# Editing an antibody against beta-lactamase HcpA

The target is beta-lactamase HcpA from Morganellaceae.

Target sequence: MYYDGKGVKQDYHQAFQWFTKAADKGDATAQGLLGFMYDNGEGVRQNKPLAKKWFGKSCDNGEQAGCTMYKRLNESGY

Starting antibody Fv, numbered sequentially along its heavy (H:) and light (L:) chains: VH: QVQLVQSGAEVKKPGASVKVSCKAFGYTFTSYFIHWVRQAPGQGLEWVGWIFPGIGLTNYAQKFQGRVTMTRDTSISTAYMELSRLRSDDTAVYYCARSLTLKVILDIWGQGTMVTVSS VL: DIQMTQSPSSVSASVGDRVTIACRASESISNYLNWYQQRPGKAPQLLIYAASNLQSGVPSRFSGSGSGTDFTLTINSLQPEDFATYYCQQSFDYPATFGGGTKLEIK

This is the structural model for those sequences.
């Protein structure tokens, strides 16, 4: 991963936009990836409540990893 | 035609780092997760973590947090795993493998890379 | 972490035999259980995913069953190429974890 901040950060934002489109259409893998991005704060500012929301949608659309991560965040008070 | 090809065997001393590569062929590298799994001699399999090459996002097993770094170079369809502060119990064959989704269902595996850590 | 326990750790059998291998999870994993075959000196290969789905190219003599905590891999009419080590692996929770393996040896 490049740490110069320009190309890598801009690439994340473009990918973020594309995954958001897929996630809005119900793609469970895209929803789970957004969950991890917000949980880790990679490419976006960390936001655990929003991560939990995306993991929940991923779970509802059939991605078990989303269910597991939702539960972990819920149990941690988010 | 789909395959993962790994770099060659490594011999390291305790305290060193190792970086193993995994080159993908025959599929869209940025659309699949790459996992790393290791196997100590005569032992079972242990999951290390995944990288999603499309955006470089990673998820590591807690046991390896702070010692493992997974990266990729999408221009050459290659994933990397670096393990630092090596010790003798890191001696293992390290495999890369892919999955389509966040479920860890590993349908294609690399041939493995033996990493030997000895004094 | 979810512990995966395989039994037996090894089994001796003859070509043509039926062999059953058990895998138990320390907590319910629904049907998120995969089986892999590892021949000596080779990488593992996916045999079965989601407890009972045969991976493409895997012979129909392999089957998987179970849900929750108890799972079974069955090999009907063993062939010479089936002598290998078999691993179960859960994909329900992170970290993904594997059973200790079952080595299938020729009698």
């Amino acid at each position: 991963m490049y740490y110069d901040g320009k190309g890598v950060k801009q690439d994340y934002h473009q990918a973020f936009q594309w995954f958001t489109k897929a996630a809005d259409k119900g793609d469970a893998t895209a929803q789970g990836l957004l969950g991890f991005m917000y949980d880790n704060g990679e490419g976006v500012r960390q936001n655990k409540p929003l991560a939990k929301k995306w993991f929940g949608k991923s779970c509802d659309n059939g991605e078990q990893a989303g269910c597991t991560m939702y539960k972990r965040l819920n149990e941690s008070g988010y | 035609q789909v395959q993962l090809v790994q770099s060659g065997a490594e011999v390291k001393k305790p305290g060193a780092s190792v970086k193993v590569s995994c080159k993908a062929f025959g599929y869209t590298f940025t659309s699949y997760f790459i996992h790393w799994v290791r196997q100590a001699p005569g032992q079972g399999l242990e999951w290390v973590g995944w990288i999603f090459p499309g955006i470089g996002l990673t998820n590591y097993a807690q046991k390896f947090q702070g010692r493992v770094t997974m990266t990729r170079d999408t221009s050459i369809s290659t994933a990397y795993m670096e393990l630092s502060r090596l010790r003798s119990d890191d001696t293992a064959v390290y495999y890369c493998a892919r999955s389509l989704t966040l479920k860890v269902i590993l349908d294609i595996w690399g041939q493995g890379t033996m990493v030997t850590v000895s004094s | 972490d979810i512990q995966m326990t395989q039994s037996p750790s090894s089994v001796s059998a003859s070509v043509g035999d039926r062999v059953t291998i058990a895998c138990r999870a320390s907590e319910s994993i629904s049907n998120y259980l995969n089986w892999y075959q590892q021949r000596p000196g080779k990488a593992p290969q996916l045999l079965i995913y989601a407890a009972s789905n045969l991976q493409s190219g895997v012979p129909s003599r392999f089957s998987g069953s179970g849900s929750g905590t108890d799972f079974t891999l069955t090999i009907n009419s063993l062939q010479p190429e089936d002598f290998a080590t078999y691993y179960c692996q859960q994909s329900f929770d992170y970290p993904a974890t594997f059973g200790g393996g079952t080595k299938l040896e020729i009698k």

All structures and effects on binding described here are computed predictions, not measurements.

## CDR-H3 and CDR-L3

Variant 1 has asparagine in place of H:Thr101, glutamine in place of L:Asp93 and serine in place of L:Tyr94. The threonine grazes target Thr29 and Glu63. The aspartate touches target Thr68 and forms a salt bridge with Arg72, while the tyrosine rests on target Phe36 and Ala65 and has a backbone hydrogen bond with Arg72. How does affinity respond?

Prediction: Affinity falls sharply, so the starting design stays. No reliable pose emerges, but losing both a charge pair and an aromatic contact could explain the drop.

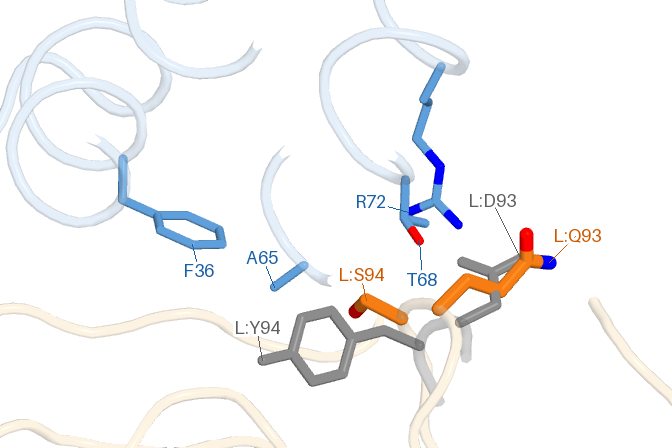
Serine in place of L:Tyr94 and glutamine in place of L:Asp93, with old side chains gray, new ones orange, and target Phe36, Ala65, Thr68 and Arg72 blue. In every panel, a dashed line is a polar contact in that particular model; only those that persist from model to model count as bonds in the text.

Variant 2 puts tryptophan in place of H:Lys103 and glutamine in place of L:Tyr94. The lysine hydrogen-bonds to the backbone of target Gly62 and pairs with Glu63; the tyrosine lies against target Phe36. How does binding change?

Prediction: The edits erode binding severely, leaving the pose uncertain. Tryptophan may crowd the loop, and glutamine offers no ring to target Phe36.

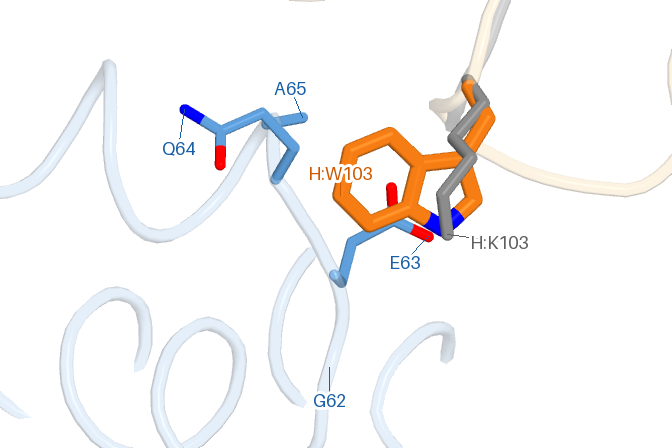
Tryptophan in place of H:Lys103, overlaid on the earlier pose near target Gly62 and Glu63.

## The CDRs around target Leu33 and Phe36

Variant 3 has glutamate in place of H:Phe52 and leucine in place of L:Asp93. The CDR-H2 phenylalanine contacts target Phe19 and Leu33, and the aspartate pairs with target Arg72. Is binding worse or better?

Prediction: Far worse, with no dependable pose. A charge facing nonpolar residues and a lost salt bridge are both plausible costs.

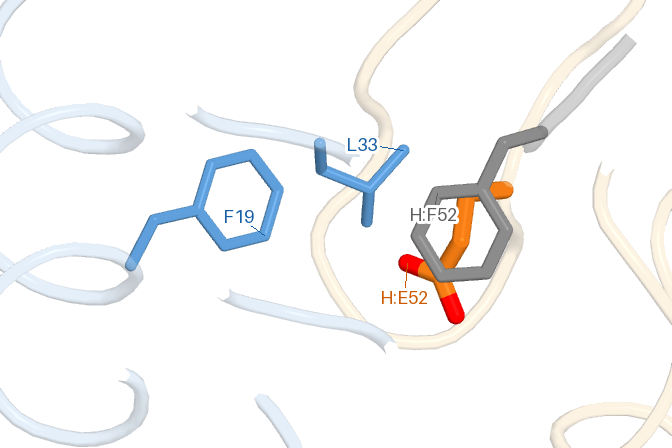
Glutamate in place of H:Phe52, beside target Phe19 and Leu33.

Variant 4 carries proline in place of H:Phe33 and glutamate in place of H:Leu102. The CDR-H1 ring touches target Thr29 and Leu33; the CDR-H3 leucine sits against target Gly32, Phe36, Glu63 and Ala65. What happens to affinity?

Prediction: Affinity decreases greatly, and the complex is poorly defined. Proline may distort its loop, and target Glu63 may repel glutamate.

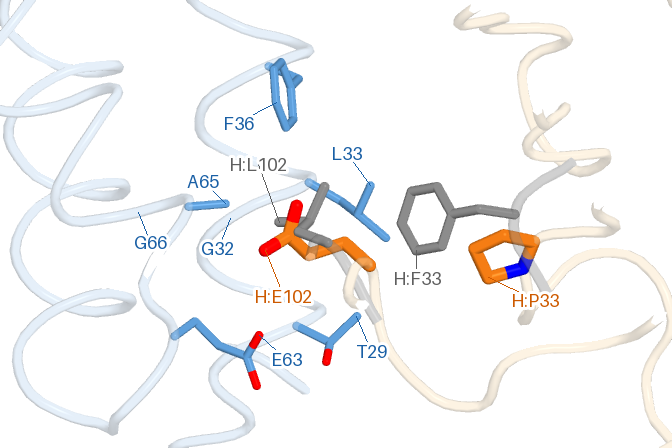
Glutamate in place of H:Leu102 and proline in place of H:Phe33, near target Leu33, Phe36 and Glu63.

Variant 5 has isoleucine in place of H:Leu57, valine in place of H:Leu102 and serine in place of L:Phe92. H:Leu57, in CDR-H2, touches target Leu33, Phe36, Met37 and Glu42. H:Leu102 also meets target Phe36, and L:Phe92 leans on target Gln64. What does this do to binding?

Prediction: It weakens binding greatly. No trustworthy pose results, though the smaller valine and serine may leave gaps.

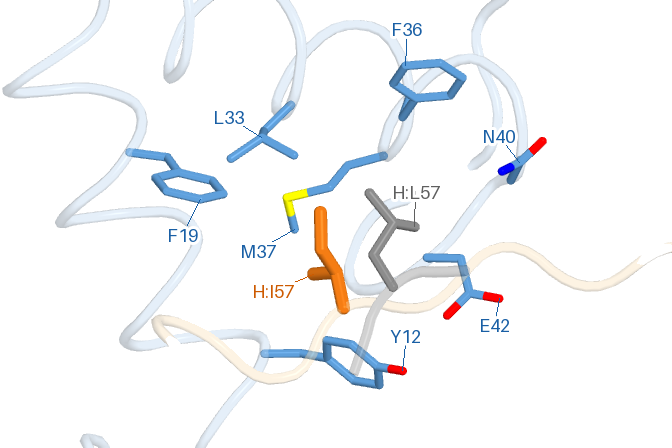
Isoleucine in place of H:Leu57, near target Leu33, Phe36 and Met37.

Variant 6 puts arginine in place of H:Leu102, beside target Gly32 and Phe36, and leucine in place of L:Phe92, beside target Gln64. Is binding better or worse?

Prediction: Much worse, without a settled pose. Arginine may be too long and polar for this site, although the lost light-chain ring could also matter.

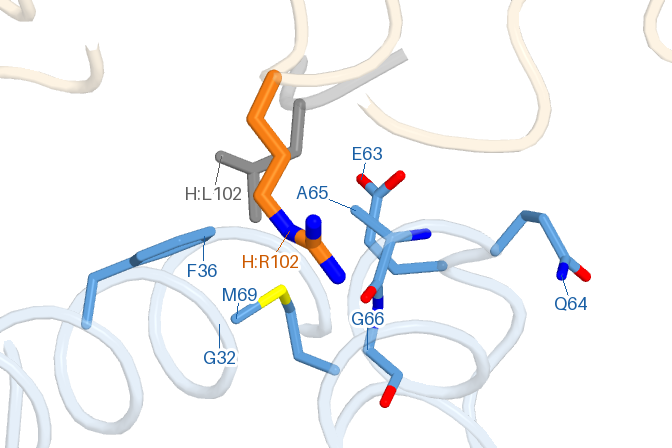
Arginine in place of H:Leu102, overlaid on the earlier pose near target Gly32, Phe36 and Glu63.

## CDR-H2 and the light chain

Variant 7 has leucine in place of H:Ile55 and phenylalanine in place of L:Tyr94. The isoleucine contacts target Tyr12, Phe19 and Met37, and the tyrosine contacts target Phe36 and Ala65. How is affinity affected?

Prediction: Affinity decreases, and the antibody shifts. H:Leu55 now meets target Leu33, Phe36, Phe55 and Met69, while L:Phe94 finds no lasting partner. Other residues lose contacts with target Gln64, Ala65 and Thr68. Side-chain branching or the tyrosine hydroxyl may help set the orientation.

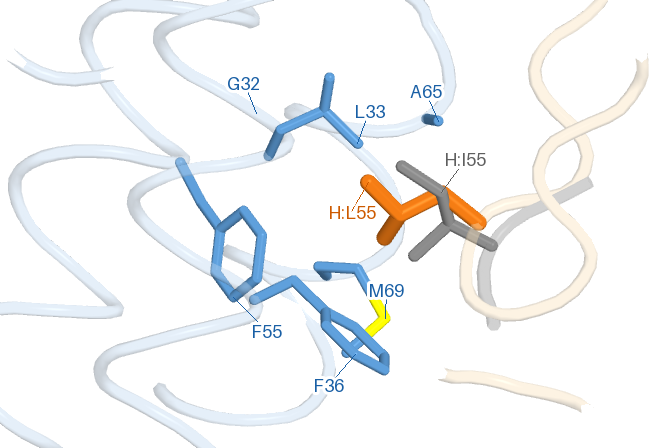
Leucine in place of H:Ile55, with the old binder overlaid on the new pose near target Leu33, Phe36, Phe55 and Met69.

Variant 8 carries proline in place of L:Phe92 and arginine in place of L:Tyr94. Besides their ring contacts, the original residues have backbone hydrogen bonds with target Thr68 and Arg72, respectively. How does this alter binding?

Prediction: It erodes binding, and the placement is uncertain. Losing two rings while constraining the backbone probably spoils the fit of CDR-L3.

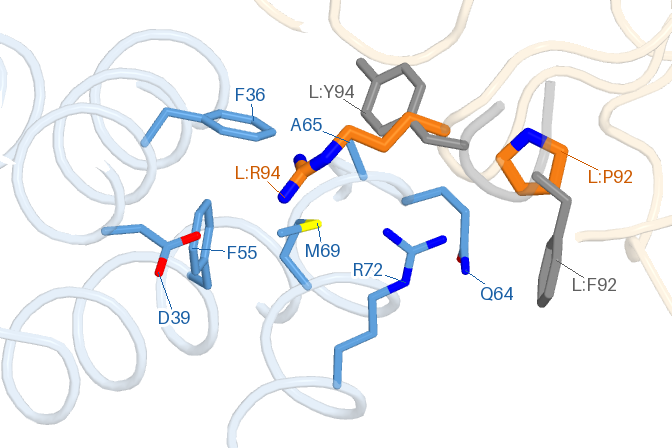
Arginine in place of L:Tyr94 and proline in place of L:Phe92, overlaid on the earlier pose near target Phe36, Gln64 and Arg72.

Variant 9 has phenylalanine in place of H:Leu57 and leucine in place of L:Tyr94. Both original residues touch target Phe36. Is binding worse or better?

Prediction: Far worse, with no reliable pose. Both replacements are hydrophobic, which suggests that shape matters too.

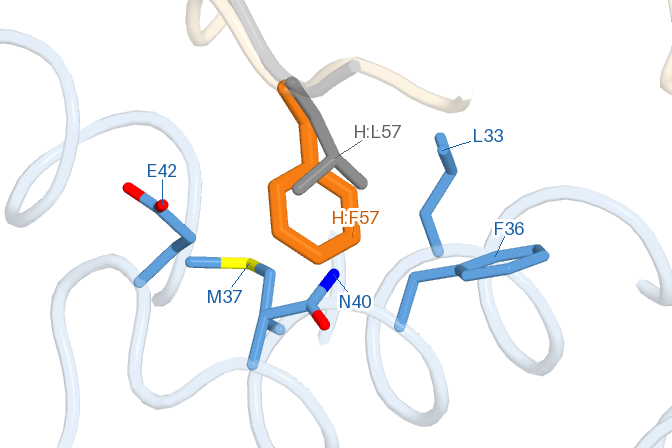
Phenylalanine in place of H:Leu57, near target Leu33, Phe36 and Met37.

Variant 10 puts glutamine in place of H:Trp50, which rests on target Phe36, and glutamate in place of H:Gly56, which brushes target Glu42. What is the effect on affinity?

Prediction: Affinity drops steeply, and the arrangement is unclear. Lost aromatic contact and repulsion from target Glu42 are possible causes.

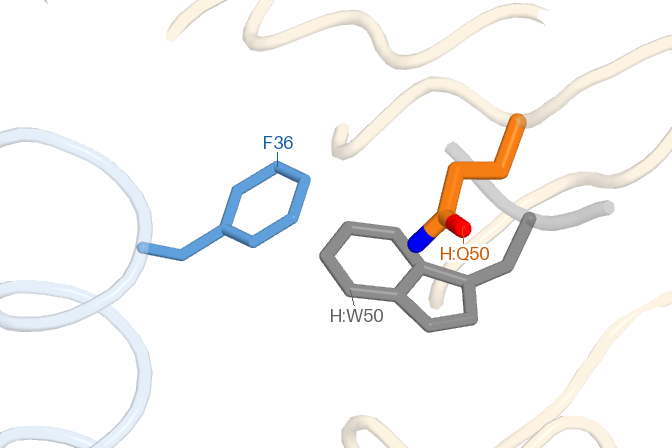
Glutamine in place of H:Trp50, beside target Phe36.

Variant 11 has glutamine in place of H:Leu57 and arginine in place of L:Tyr94, again replacing two neighbors of target Phe36. How does binding change?

Prediction: Binding erodes badly, and no firm pose is found. Polar groups probably cover this nonpolar surface poorly. The starting design remains the best design so far.

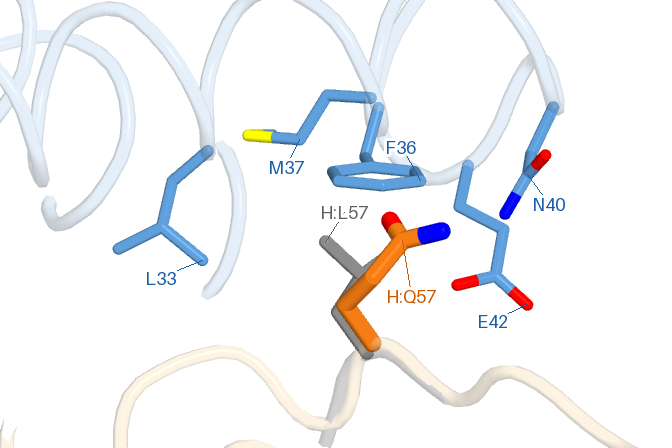
Glutamine in place of H:Leu57, overlaid on the earlier pose near target Phe36 and Met37.

Variant 12 carries valine in place of H:Ile55, which touches target Tyr12, Phe19 and Met37, and histidine in place of L:Tyr32, a CDR-L1 contact of target Gln64. Is binding better or worse?

Prediction: Better, and both edits carry forward. Valine fits against target Tyr12, Ala15 and Phe19, adding a backbone hydrogen bond with Tyr12, while histidine keeps the target Gln64 contact. The shorter valine may let CDR-H2 settle closer, though neither edit is tested alone.

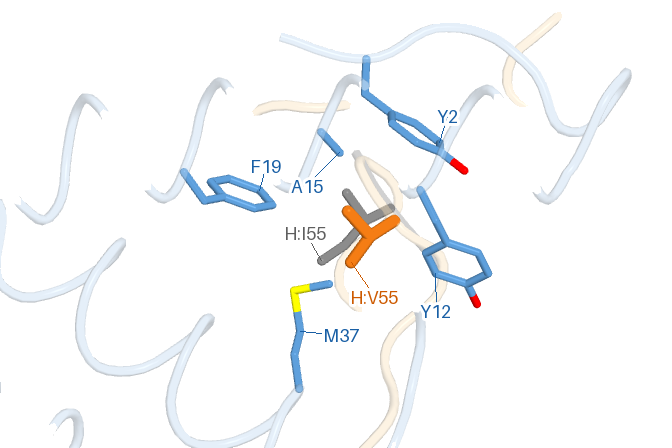
Valine in place of H:Ile55, near target Tyr12, Ala15 and Phe19.

## CDR-H2 and the target's Phe19 and Glu63 regions

Variant 13 has leucine in place of H:Pro53, glutamine in place of H:Gly54 and histidine in place of H:Leu57. The proline has no consistent target contact, the glycine skims target Tyr2 and Ala15, and H:Leu57 meets target Phe36, Met37 and Glu42. How does affinity respond?

Prediction: Affinity falls far below that of the best design so far, and the pose is doubtful. Proline and glycine may shape the turn, and histidine may be too polar here.

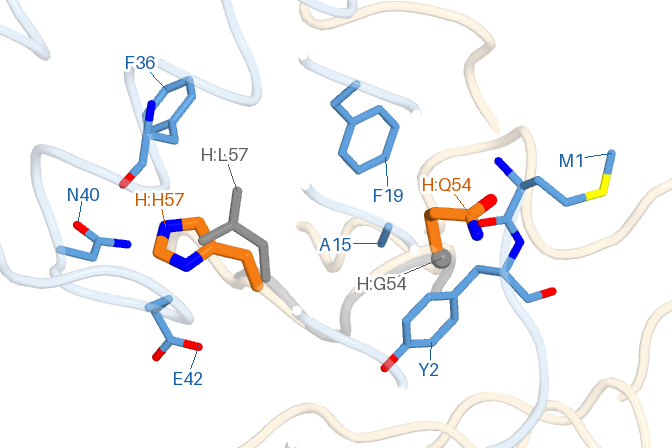
Histidine in place of H:Leu57 and glutamine in place of H:Gly54, overlaid on the earlier pose near target Tyr2, Ala15 and Phe36.

Variant 14 puts phenylalanine in place of H:Val55, isoleucine in place of H:Leu57 and asparagine in place of H:Lys103. The valine contacts target Tyr12, Ala15 and Phe19, and the leucine target Phe36, Met37 and Glu42. The lysine hydrogen-bonds to target Gly62 and Glu63. What does this do to binding?

Prediction: It boosts binding, and all three edits carry forward. H:Phe55 meets target Ala15, Trp18 and Phe19; H:Ile57 meets target Phe19, Leu33 and Met37; H:Asn103 keeps a backbone hydrogen bond with target Glu63. H:Thr58 gains a backbone hydrogen bond with target Asn40, and H:Asn59 reaches target Phe36, suggesting a better-seated CDR-H2. Variant 5 shares H:Ile57, so its other edits probably explain its decline.

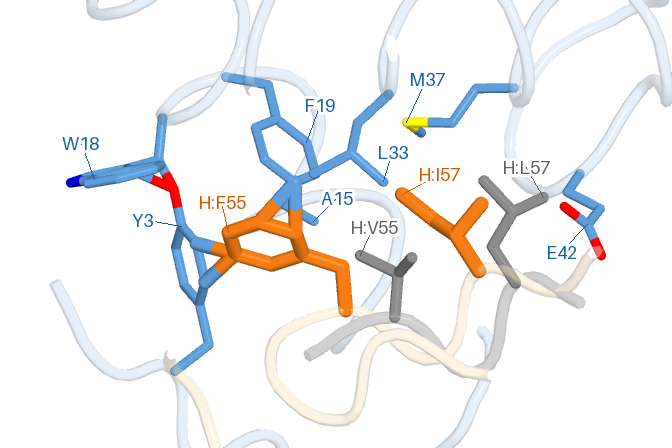
Phenylalanine in place of H:Val55 and isoleucine in place of H:Leu57, near target Trp18, Phe19, Leu33 and Met37.

Variant 15 has valine in place of H:Phe55, which lies against target Ala15, Trp18 and Phe19, and tyrosine in place of L:His32, which touches target Gln64. Is binding worse or better?

Prediction: Better, making this the best design so far. Valine contacts target Tyr12, Ala15 and Phe19, and tyrosine still meets target Gln64. A salt bridge between H:Arg72 and target Asp11 disappears. These contacts do not clearly explain the gain.

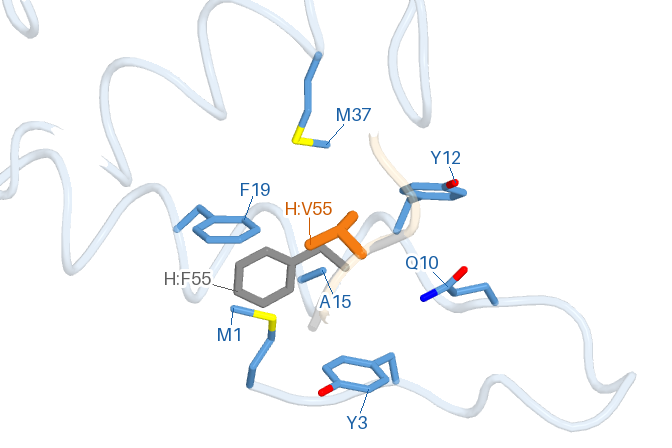
Valine in place of H:Phe55, near target Tyr12, Ala15 and Phe19.

## The target helices bearing Phe36 and Ala65

Variant 16 carries glutamate in place of H:Leu102 and phenylalanine in place of L:Tyr94. Both original residues contact target Phe36 and Ala65. What happens to affinity?

Prediction: Affinity decreases sharply, with no dependable pose. Burying an acid near target Glu63 is probably costly, and the missing hydroxyl may contribute.

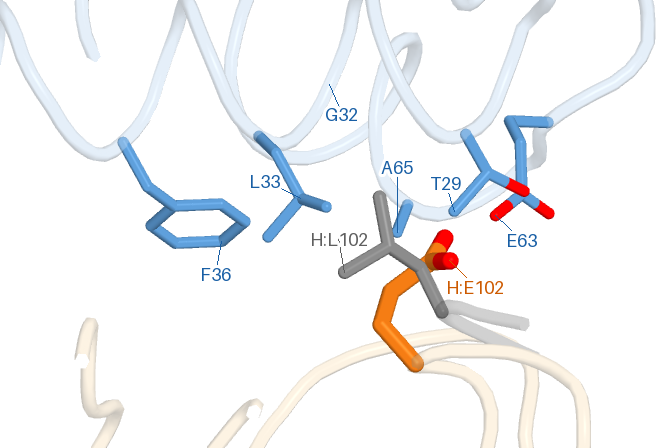
Glutamate in place of H:Leu102, overlaid on the earlier pose near target Phe36, Glu63 and Ala65.

Variant 17 has aspartate in place of H:Thr30, histidine in place of H:Phe33 and leucine in place of L:Tyr94. The threonine lacks a regular target partner, the phenylalanine touches target Thr29 and Leu33, and the tyrosine touches target Phe36 and Ala65. How does this alter binding?

Prediction: It erodes binding greatly and leaves the pose unresolved. Poorer cover for target Leu33 and Phe36 may be responsible.

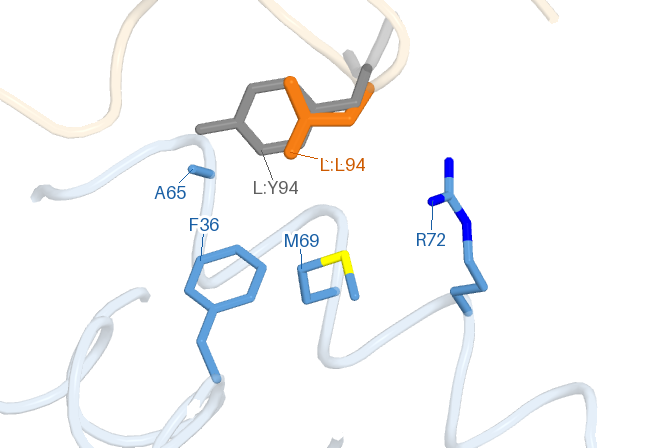
Leucine in place of L:Tyr94, near target Phe36, Ala65 and Arg72.

Variant 18 puts tyrosine in place of H:Val55, histidine in place of H:Ile57 and tyrosine in place of H:Leu102. Their original target partners include Phe19, Met37 and Phe36, respectively. Is binding better or worse?

Prediction: Far worse, with no convincing pose. Three larger, more polar rings may not fit where aliphatic side chains do.

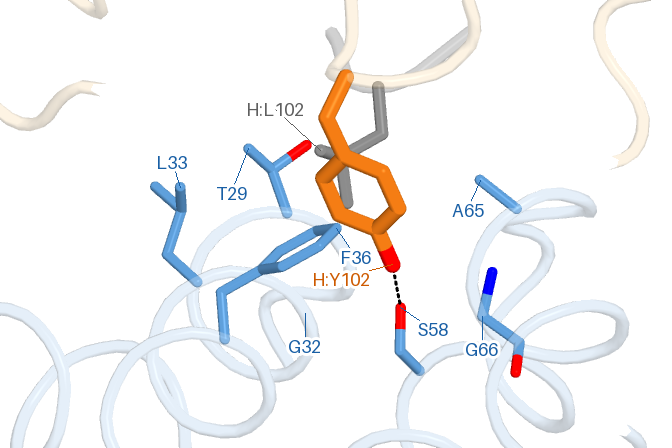
Tyrosine in place of H:Leu102, near target Gly32, Phe36 and Ala65.

## The whole interface

Variant 15 is the best overall, with a confidently modelled interface and far better predicted binding than the start. It retains valine in place of H:Ile55, isoleucine in place of H:Leu57 and asparagine in place of H:Lys103.

Final sequence: VH: QVQLVQSGAEVKKPGASVKVSCKAFGYTFTSYFIHWVRQAPGQGLEWVGWIFPGVGITNYAQKFQGRVTMTRDTSISTAYMELSRLRSDDTAVYYCARSLTLNVILDIWGQGTMVTVSS VL: DIQMTQSPSSVSASVGDRVTIACRASESISNYLNWYQQRPGKAPQLLIYAASNLQSGVPSRFSGSGSGTDFTLTINSLQPEDFATYYCQQSFDYPATFGGGTKLEIK

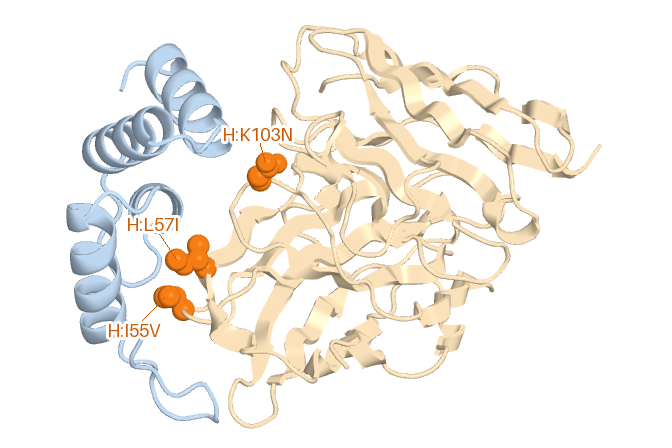
The final complex, with the target pale blue, the binder pale orange and side chains that differ from the start as orange spheres.

The predictions favor closely fitted nonpolar cover for target Phe19, Leu33, Phe36 and Met37. Aromatic H:Phe33, H:Trp50, H:Phe52 and L:Tyr94 supply it, together with aliphatic H:Val55, H:Ile57 and H:Leu102. Around this core, L:Tyr32 and L:Phe92 rest on target Gln64, L:Asp93 pairs with target Arg72, and H:Thr58 hydrogen-bonds to target Asn40 and Glu42. Position H:55 can also accept phenylalanine, and H:103 need not be charged.

The predictions disfavor new charges in the core, polar residues at H:57 and loss of the core's rings. Every variant replacing H:Leu102 or L:Tyr94 fares worse, even with a similar side chain. Because the edits always come in groups, these preferences are inferences rather than isolated effects.